# Fitting a minibinder to a KilAC domain

How can one small protein complement a surface that mixes charges, hydroxyl groups and aromatic rings? That is the problem posed by this site on a phage antirepressor KilAC domain-containing protein from Eubacteriales, where strands and a threonine-rich turn lie beside charged helices. All structures and binding effects described here are computed, not measured.

Target sequence: MNQIASSKNSLLVREVAKVISKSNGIIIGEKRLYEKLRVWGLVFKNSTEPKQFAVEKGYLETVEGTRETSTGVFTYRTTRVTGKGQEYILKRLLKEEEEQLSMLS

Starting three-helix binder: MKTLIEEFIEVVKIADPYETGAEQFLDYLKEMAEAGKLTEEQEKEYQEIKRNKDELIAYIEAEDEEDEQ

Folding the sequences together gives this model.
């Protein structure tokens, strides 16, 4: 039934932001989430490239893909967030949100 | 039959952030243009994409609007 699905859990950072926003009451978009990833040391500054720490921990990965176009085969690279990375991001955002709310209350 | 503009939009949507996808595809189109692989119509489309990149990205963001940004 679900034997084949394990390798399909990675999401774009944009998709992670949507999932977190819809499921957890944290309002965060793609740009702010990337800023968090850079501050947390998971992504290089001014880049979408994962740092070695994030890859070694299994939080982020770079995925290469291809797409046939009218002019040939286009090869691209995207950063994806693993299931482990999604859990890490959510936990860290929730912790920061709690700290922010206690400062405002 | 997809135009280059339609292909640009599709490619940009798989990238994150969209600006990164736009840059990668424009670099690809530059290589194709230099290799003589674009038709006259495609060359016009490439120049239009290059000229209007920010507006096209904004259009994609508006179409891809799911609540909560």
């Amino acid at each position: 039934m679900n034997q084949i699905a394990s390798s399909k859990n990675s999401l774009l950072v944009r998709e992670v932001a949507k999932v977190i926003s819809k499921s957890n009451g944290i309002i965060i978009g793609e740009k702010r989430l990337y800023e968090k990833l850079r501050v947390w040391g998971l992504v290089f500054k001014n880049s979408t490239e994962p740092k070695q720490f994030a890859v070694e921990k299994g939080y982020l990965e770079t995925v290469e893909g291809t797409r046939e176009t009218s002019t040939g085969v286009f090869t691209y690279r995207t950063t994806r967030v693993t299931g482990k990375g999604q859990e890490y991001i959510l936990k860290r955002l929730l912790k920061e949100e709690e700290e922010q709310l206690s400062m405002l209350s | 039959m997809k135009t280059l503009i339609e292909e640009f939009i599709e490619v940009v949507k798989i990238a994150d952030p969209y600006e990164t996808g736009a840059e990668q595809f424009l670099d690809y189109l530059k290589e194709m243009a230099e290799a003589g692989k674009l038709t006259e119509e495609q060359e016009k489309e490439y120049q239009e994409i290059k000229r209007n990149k920010d507006e096209l990205i904004a259009y994609i963001e508006a179409e891809d609007e799911e609540d909560e940004q």

Every change is to the binder, and each variant is compared with the parent sequence, the best design up to that point.

## 1. A15G/E66A

Does A15G/E66A compromise recognition of the target? No, predicted recognition improves, and both changes are kept. Position 15, in the loop after helix 1, retains its backbone hydrogen bond to target R14, while position 66 in helix 3 has no lasting contact either way. Glycine may let the loop bend more easily, but the contacts do not explain the gain.

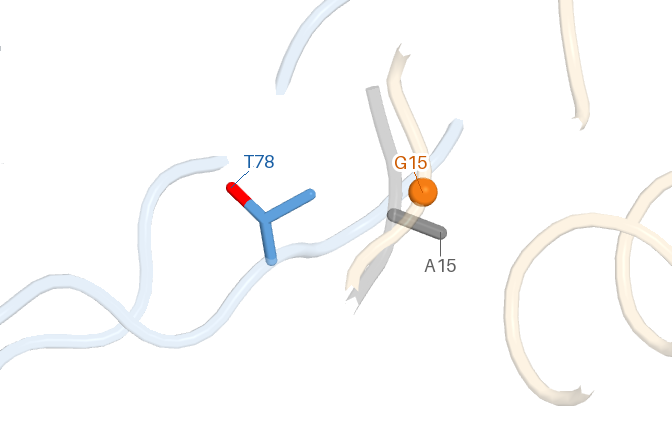
A15G beside target T78, with the old side chain in gray, the new in orange and target residues in blue. Throughout, dashed lines are the polar contacts of just the one model drawn; a bond that most other predictions lack is treated as absent in the text.

## 2. F25L/E68D

Would F25L/E68D make the binder hold on more firmly? No, far less firmly, by prediction, so the parent stays. Leucine in helix 2 still meets target F74, and aspartate in helix 3 keeps the salt bridge to target K18 but no longer packs against it. Binder Y28 trades its hydrogen bond to target T69 for one to the T71 backbone, and binder M32 leaves T71. Losing the phenyl ring may unsettle this patch.

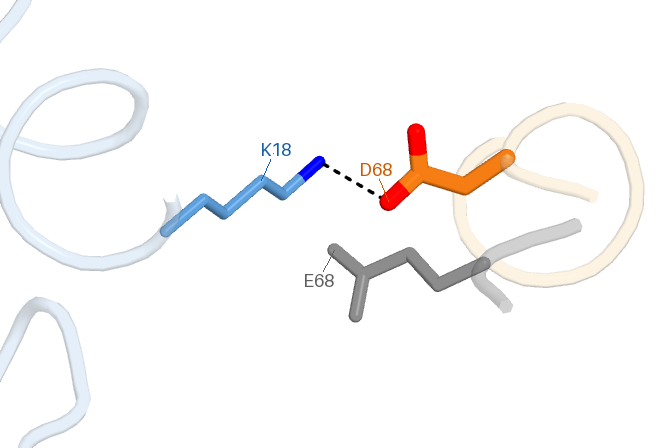
E68D with target K18.

## 3. E7N/D16E/Q24M/K37I

How does E7N/D16E/Q24M/K37I affect binding? Very unfavourably in the prediction, which cannot place the binder reliably, and the variant is dropped. In the parent, E7 in helix 1 hydrogen-bonds to target S70, loop residue D16 pairs with target R14, and Q24 in helix 2 bonds to the target R77 backbone. Loop residue K37 only grazes the target. Three polar anchors change together, so none can be singled out.

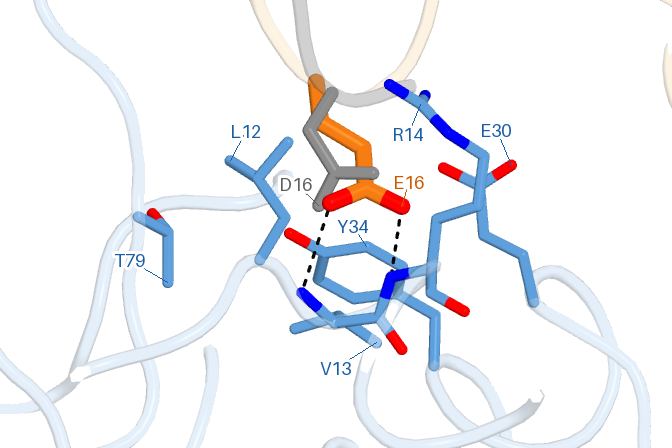
D16E with target L12, V13, R14, E30 and Y34.

## 4. L4I/E19A/M32P/E68L

Does L4I/E19A/M32P/E68L weaken recognition? Yes, predicted recognition suffers, and the parent stands. Leucine at 68 cannot form the salt bridge to target K18. Proline, a poor fit within helix 2, loses methionine's contact with target T71; binder L38 also leaves that residue as Y28 and L29 move against it. Positions 4 and 19 are marginal contacts in the parent.

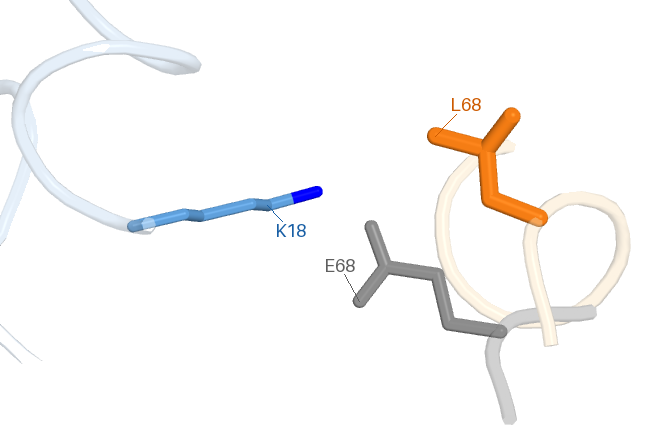
E68L with target K18, the old binder overlaid on the new pose.

## 5. D16L/P17A

Would D16L/P17A give a firmer hold? No, a looser one is predicted, and neither change is kept. D16 forms a salt bridge with target R14 and hydrogen bonds to target Y34 and the V13 and R14 backbone. Leucine can make none of these with its side chain and rests against target Y76 and T78 instead. Alanine gives up proline's packing on target Y34 and T48, and binder G15 loses its bond to R14.

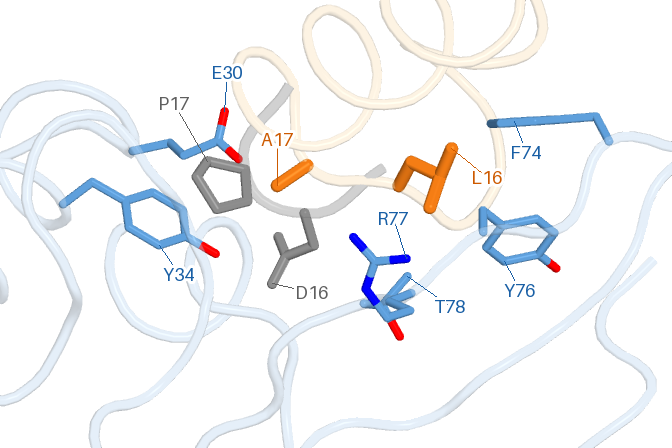
D16L/P17A with target E30, Y34, Y76 and T78, the old binder overlaid on the new pose.

## 6. E7Y/D16Y/M32L/D64E

What does E7Y/D16Y/M32L/D64E do to binding? Predicted binding suffers badly, with no trustworthy arrangement of the complex, so the variant is discarded. Bulky rings replace the carboxylates that bond to target S70 and R14. That plausibly matters more than the milder swaps at M32, against target T71, and at peripheral D64, but the effects cannot be separated.

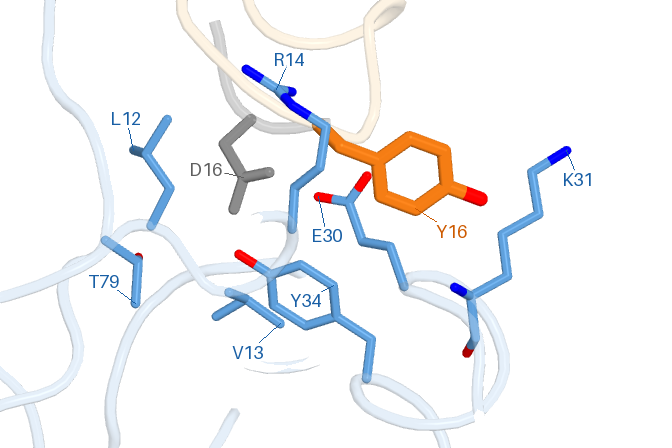
D16Y with target V13, R14, E30 and Y34, the variant overlaid on the earlier design's pose.

## 7. E10A/M32Q

Does E10A/M32Q compromise recognition? No, computed recognition is essentially unaffected, and the parent is retained. Alanine in helix 1 gives up the salt bridge to target R67, glutamine packs against target T71 as methionine does, and binder Y28 adds contact with target T69. The salt bridge appears dispensable, unless these other differences offset its loss.

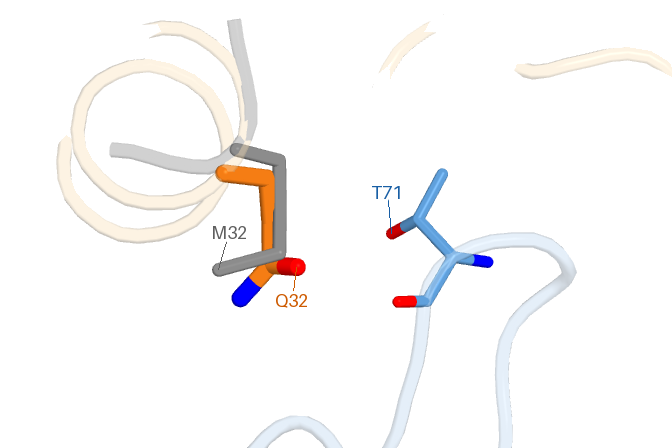
M32Q with target T71.

## 8. I14L/E34K

Would the binder grip more firmly with I14L/E34K? Yes, more firmly in the model, and this becomes the parent sequence. At the end of helix 1, isoleucine packs on target Y76, whereas leucine, branching farther from the backbone, also reaches target R67. That broader fit is a plausible cause, although the charge reversal at 34 in helix 2 could contribute without any steady contact.

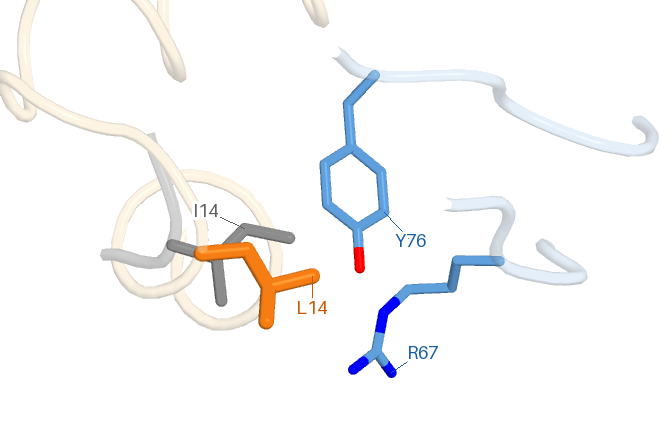
I14L with target R67 and Y76.

## 9. P17F/K37L

What effect does P17F/K37L have on binding? An unfavourable one is predicted, so the parent stays. Phenylalanine keeps proline's contacts with target Y34 and T48, adds E30 and K31, and bonds to E30 through its backbone. Leucine at 37 loses only a faint touch on target T71. More contact need not help: a large nonpolar ring may sit poorly against charged groups.

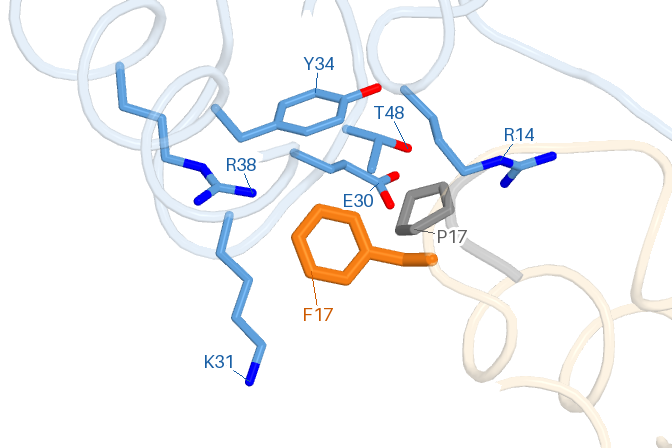
P17F with target E30, K31, Y34 and T48.

## 10. L14E/D16S

Does L14E/D16S impair recognition? Yes, modelled recognition declines, and both changes are dropped. Glutamate gains a salt bridge to target R67 but loses leucine's packing there and on target Y76. Serine hydrogen-bonds to target E30 but forfeits the salt bridge to R14. Binder E7 also loses some of its hold on target S70. The new polar bonds apparently do not repay these losses.

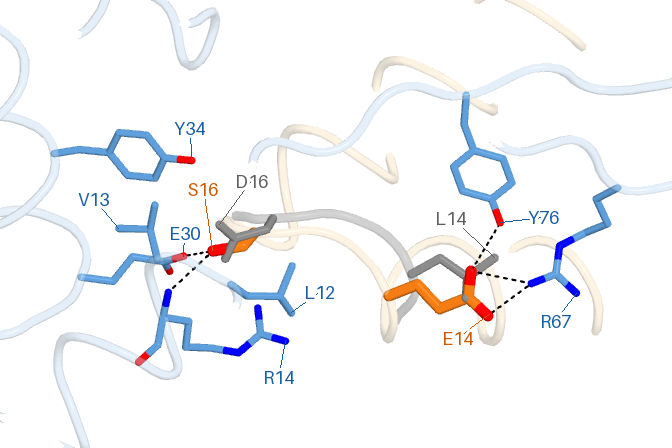
L14E/D16S with target R14, E30, Y34, R67 and Y76.

## 11. I57V/E68D

Would I57V/E68D tighten the hold? Yes, a firmer hold is predicted, and both helix 3 changes carry forward. Position 57 has no steady target contact, and the shorter acid at 68 preserves the salt bridge to target K18, so the contacts leave the gain unexplained. Since E68D is tolerated here, F25L becomes the likelier cause of the drop in variant 2.

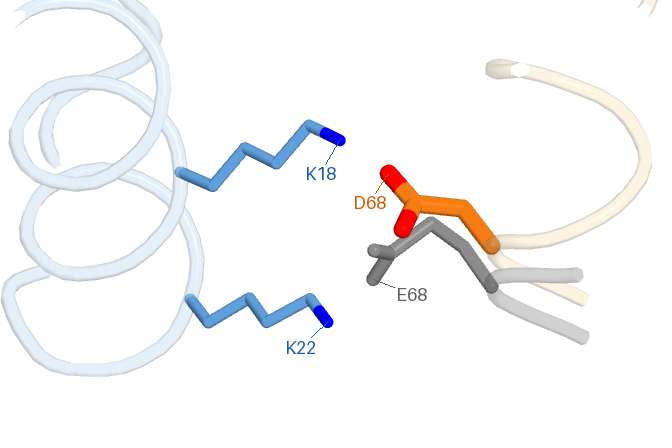
E68D with target K18 and K22.

## 12. D16P/Q42R

How does D16P/Q42R influence binding? Predicted binding suffers, and the parent is kept. Proline replaces aspartate's polar network with a backbone bond to target R14 and packing on target Y76 and T78. Arginine in helix 3 preserves glutamine's hydrogen bond to target S70. Binder G15 gains a bond to target T78 and binder E61 a salt bridge to target K31, while M32 leaves target T71.

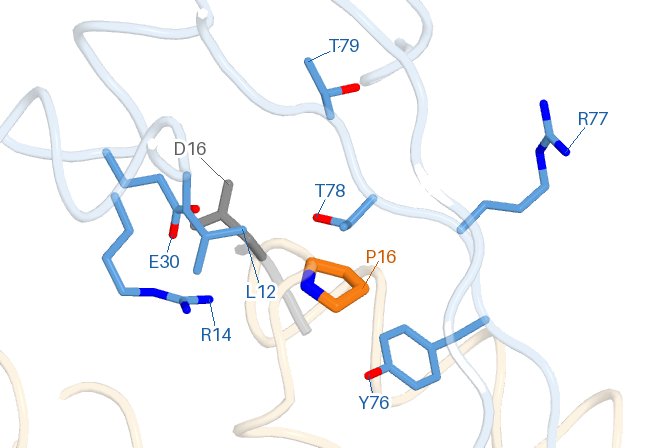
D16P with target R14, Y76 and T78.

## 13. K13R/D16P

Does K13R/D16P compromise recognition? Yes, severely in the prediction, and the variant is set aside. Proline again lies against target Y76 and T78, while arginine in helix 1 loses lysine's slight contact with target R14. Binder G15 no longer bonds to R14, and binder D64 loses a salt bridge to target K18.

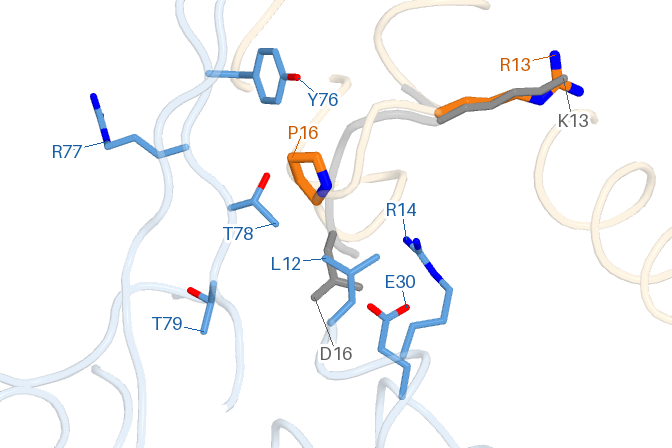
K13R/D16P with target R14, Y76 and T78.

## 14. P17T/I60V

Would P17T/I60V secure the target more firmly? No, less firmly as modelled, so the parent remains. Threonine packs on target E30 and Y34, where proline meets Y34 and T48. Binder D16 shifts toward T48 and loses its bonds to the target V13 and R14 backbone, a likely cost, though binder K13 gains a backbone bond to R14. Position 60 in helix 3 stays clear of the target.

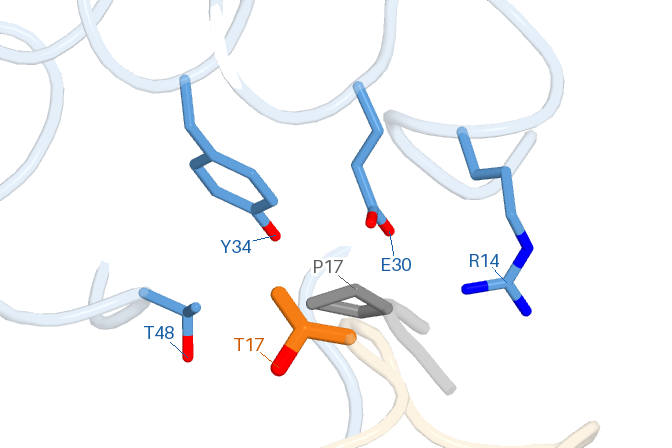
P17T with target R14, E30, Y34 and T48.

## 15. D16P/A58E

What is the effect of D16P/A58E on binding? A strongly unfavourable one is computed, and neither change is kept. Position 58 in helix 3 has no lasting contact. Proline once more moves to target Y76 and T78, and binder G15 bonds to T78. All three D16P variants so far retain P17, suggesting that consecutive prolines cannot make up for the lost aspartate.

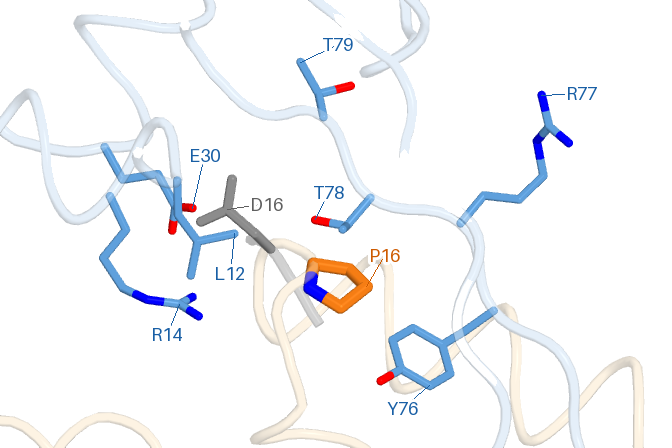
D16P with target R14, Y76 and T78.

## 16. V11A/K13R/D16P/P17T

Does V11A/K13R/D16P/P17T compromise recognition? No, predicted recognition improves, and all four changes are adopted. Proline at 16 now packs on target T48 and T78 and bonds to Y34 through its backbone, while threonine meets target E30 and Y34. Binder L14 and G15 gain backbone bonds to T78. Target R14 loses D16 and G15 as partners but bonds to binder Y18 and the R13 backbone. Alanine in helix 1 keeps valine's contact with target F74, and binder D64 loses its salt bridge to K18.

Three of these changes have appeared in poorer variants. Moving the proline one place earlier may let the loop settle differently, although V11A could also contribute.

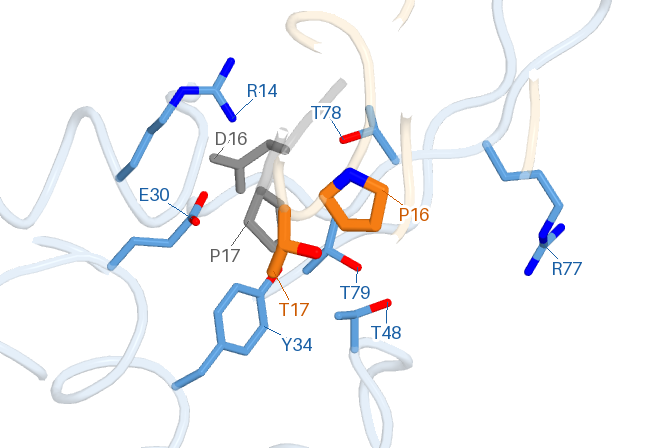
D16P/P17T with target R14, E30, Y34, T48 and T78.

## 17. M32Q/Q42R

Would M32Q/Q42R produce a firmer hold? No, the predicted hold is about as firm as before, and the parent stays. Glutamine keeps the packing on target T71 and adds a hydrogen bond to its backbone, while arginine maintains the bond to target S70. Both positions seem to accept another long side chain.

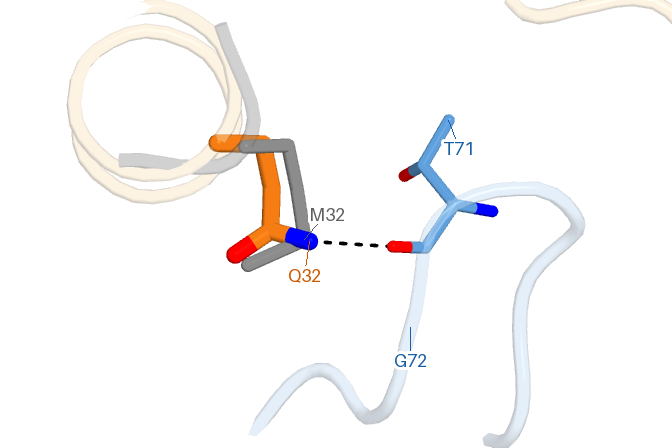
M32Q with target T71 and G72.

## What this target wants

Variant 16 is the best design overall, with a confidently modelled interface and far better predicted binding than the start. It carries V11A/K13R/I14L/A15G/D16P/P17T/E34K/I57V/E66A/E68D.

Final sequence: MKTLIEEFIEAVRLGPTYETGAEQFLDYLKEMAKAGKLTEEQEKEYQEIKRNKDELVAYIEAEDEADDQ

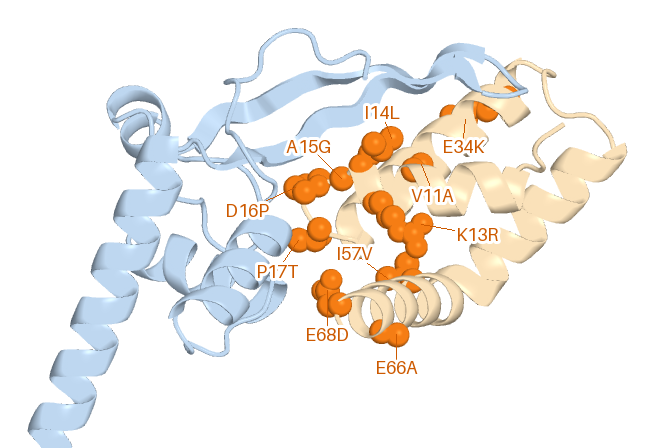
The final complex, with the target pale blue, the binder pale orange and side chains that differ from the start as orange spheres.

Although no change is tested alone, the predictions favour aromatic binder residues F25 and Y28 against target F74, and leucine at 14 across target R67 and Y76. They favour keeping polar partners for target S70 at binder positions 7 and 42, Q24 for the target R77 backbone, and an acid at 68 for target K18. Positions 10 and 32 appear more forgiving.

The binder loop is best treated as a unit. With glycine at 15, the predictions support either D16 and P17, with the acid engaging target R14, or, in the best design, P16 and T17 alongside A11 and R13, with the backbone bonding to target T78 and Y34. They argue against consecutive prolines there, bulky rings at 16 or 17, an acid at 14, leucine at 25, proline within helix 2, and replacing several polar anchors at once.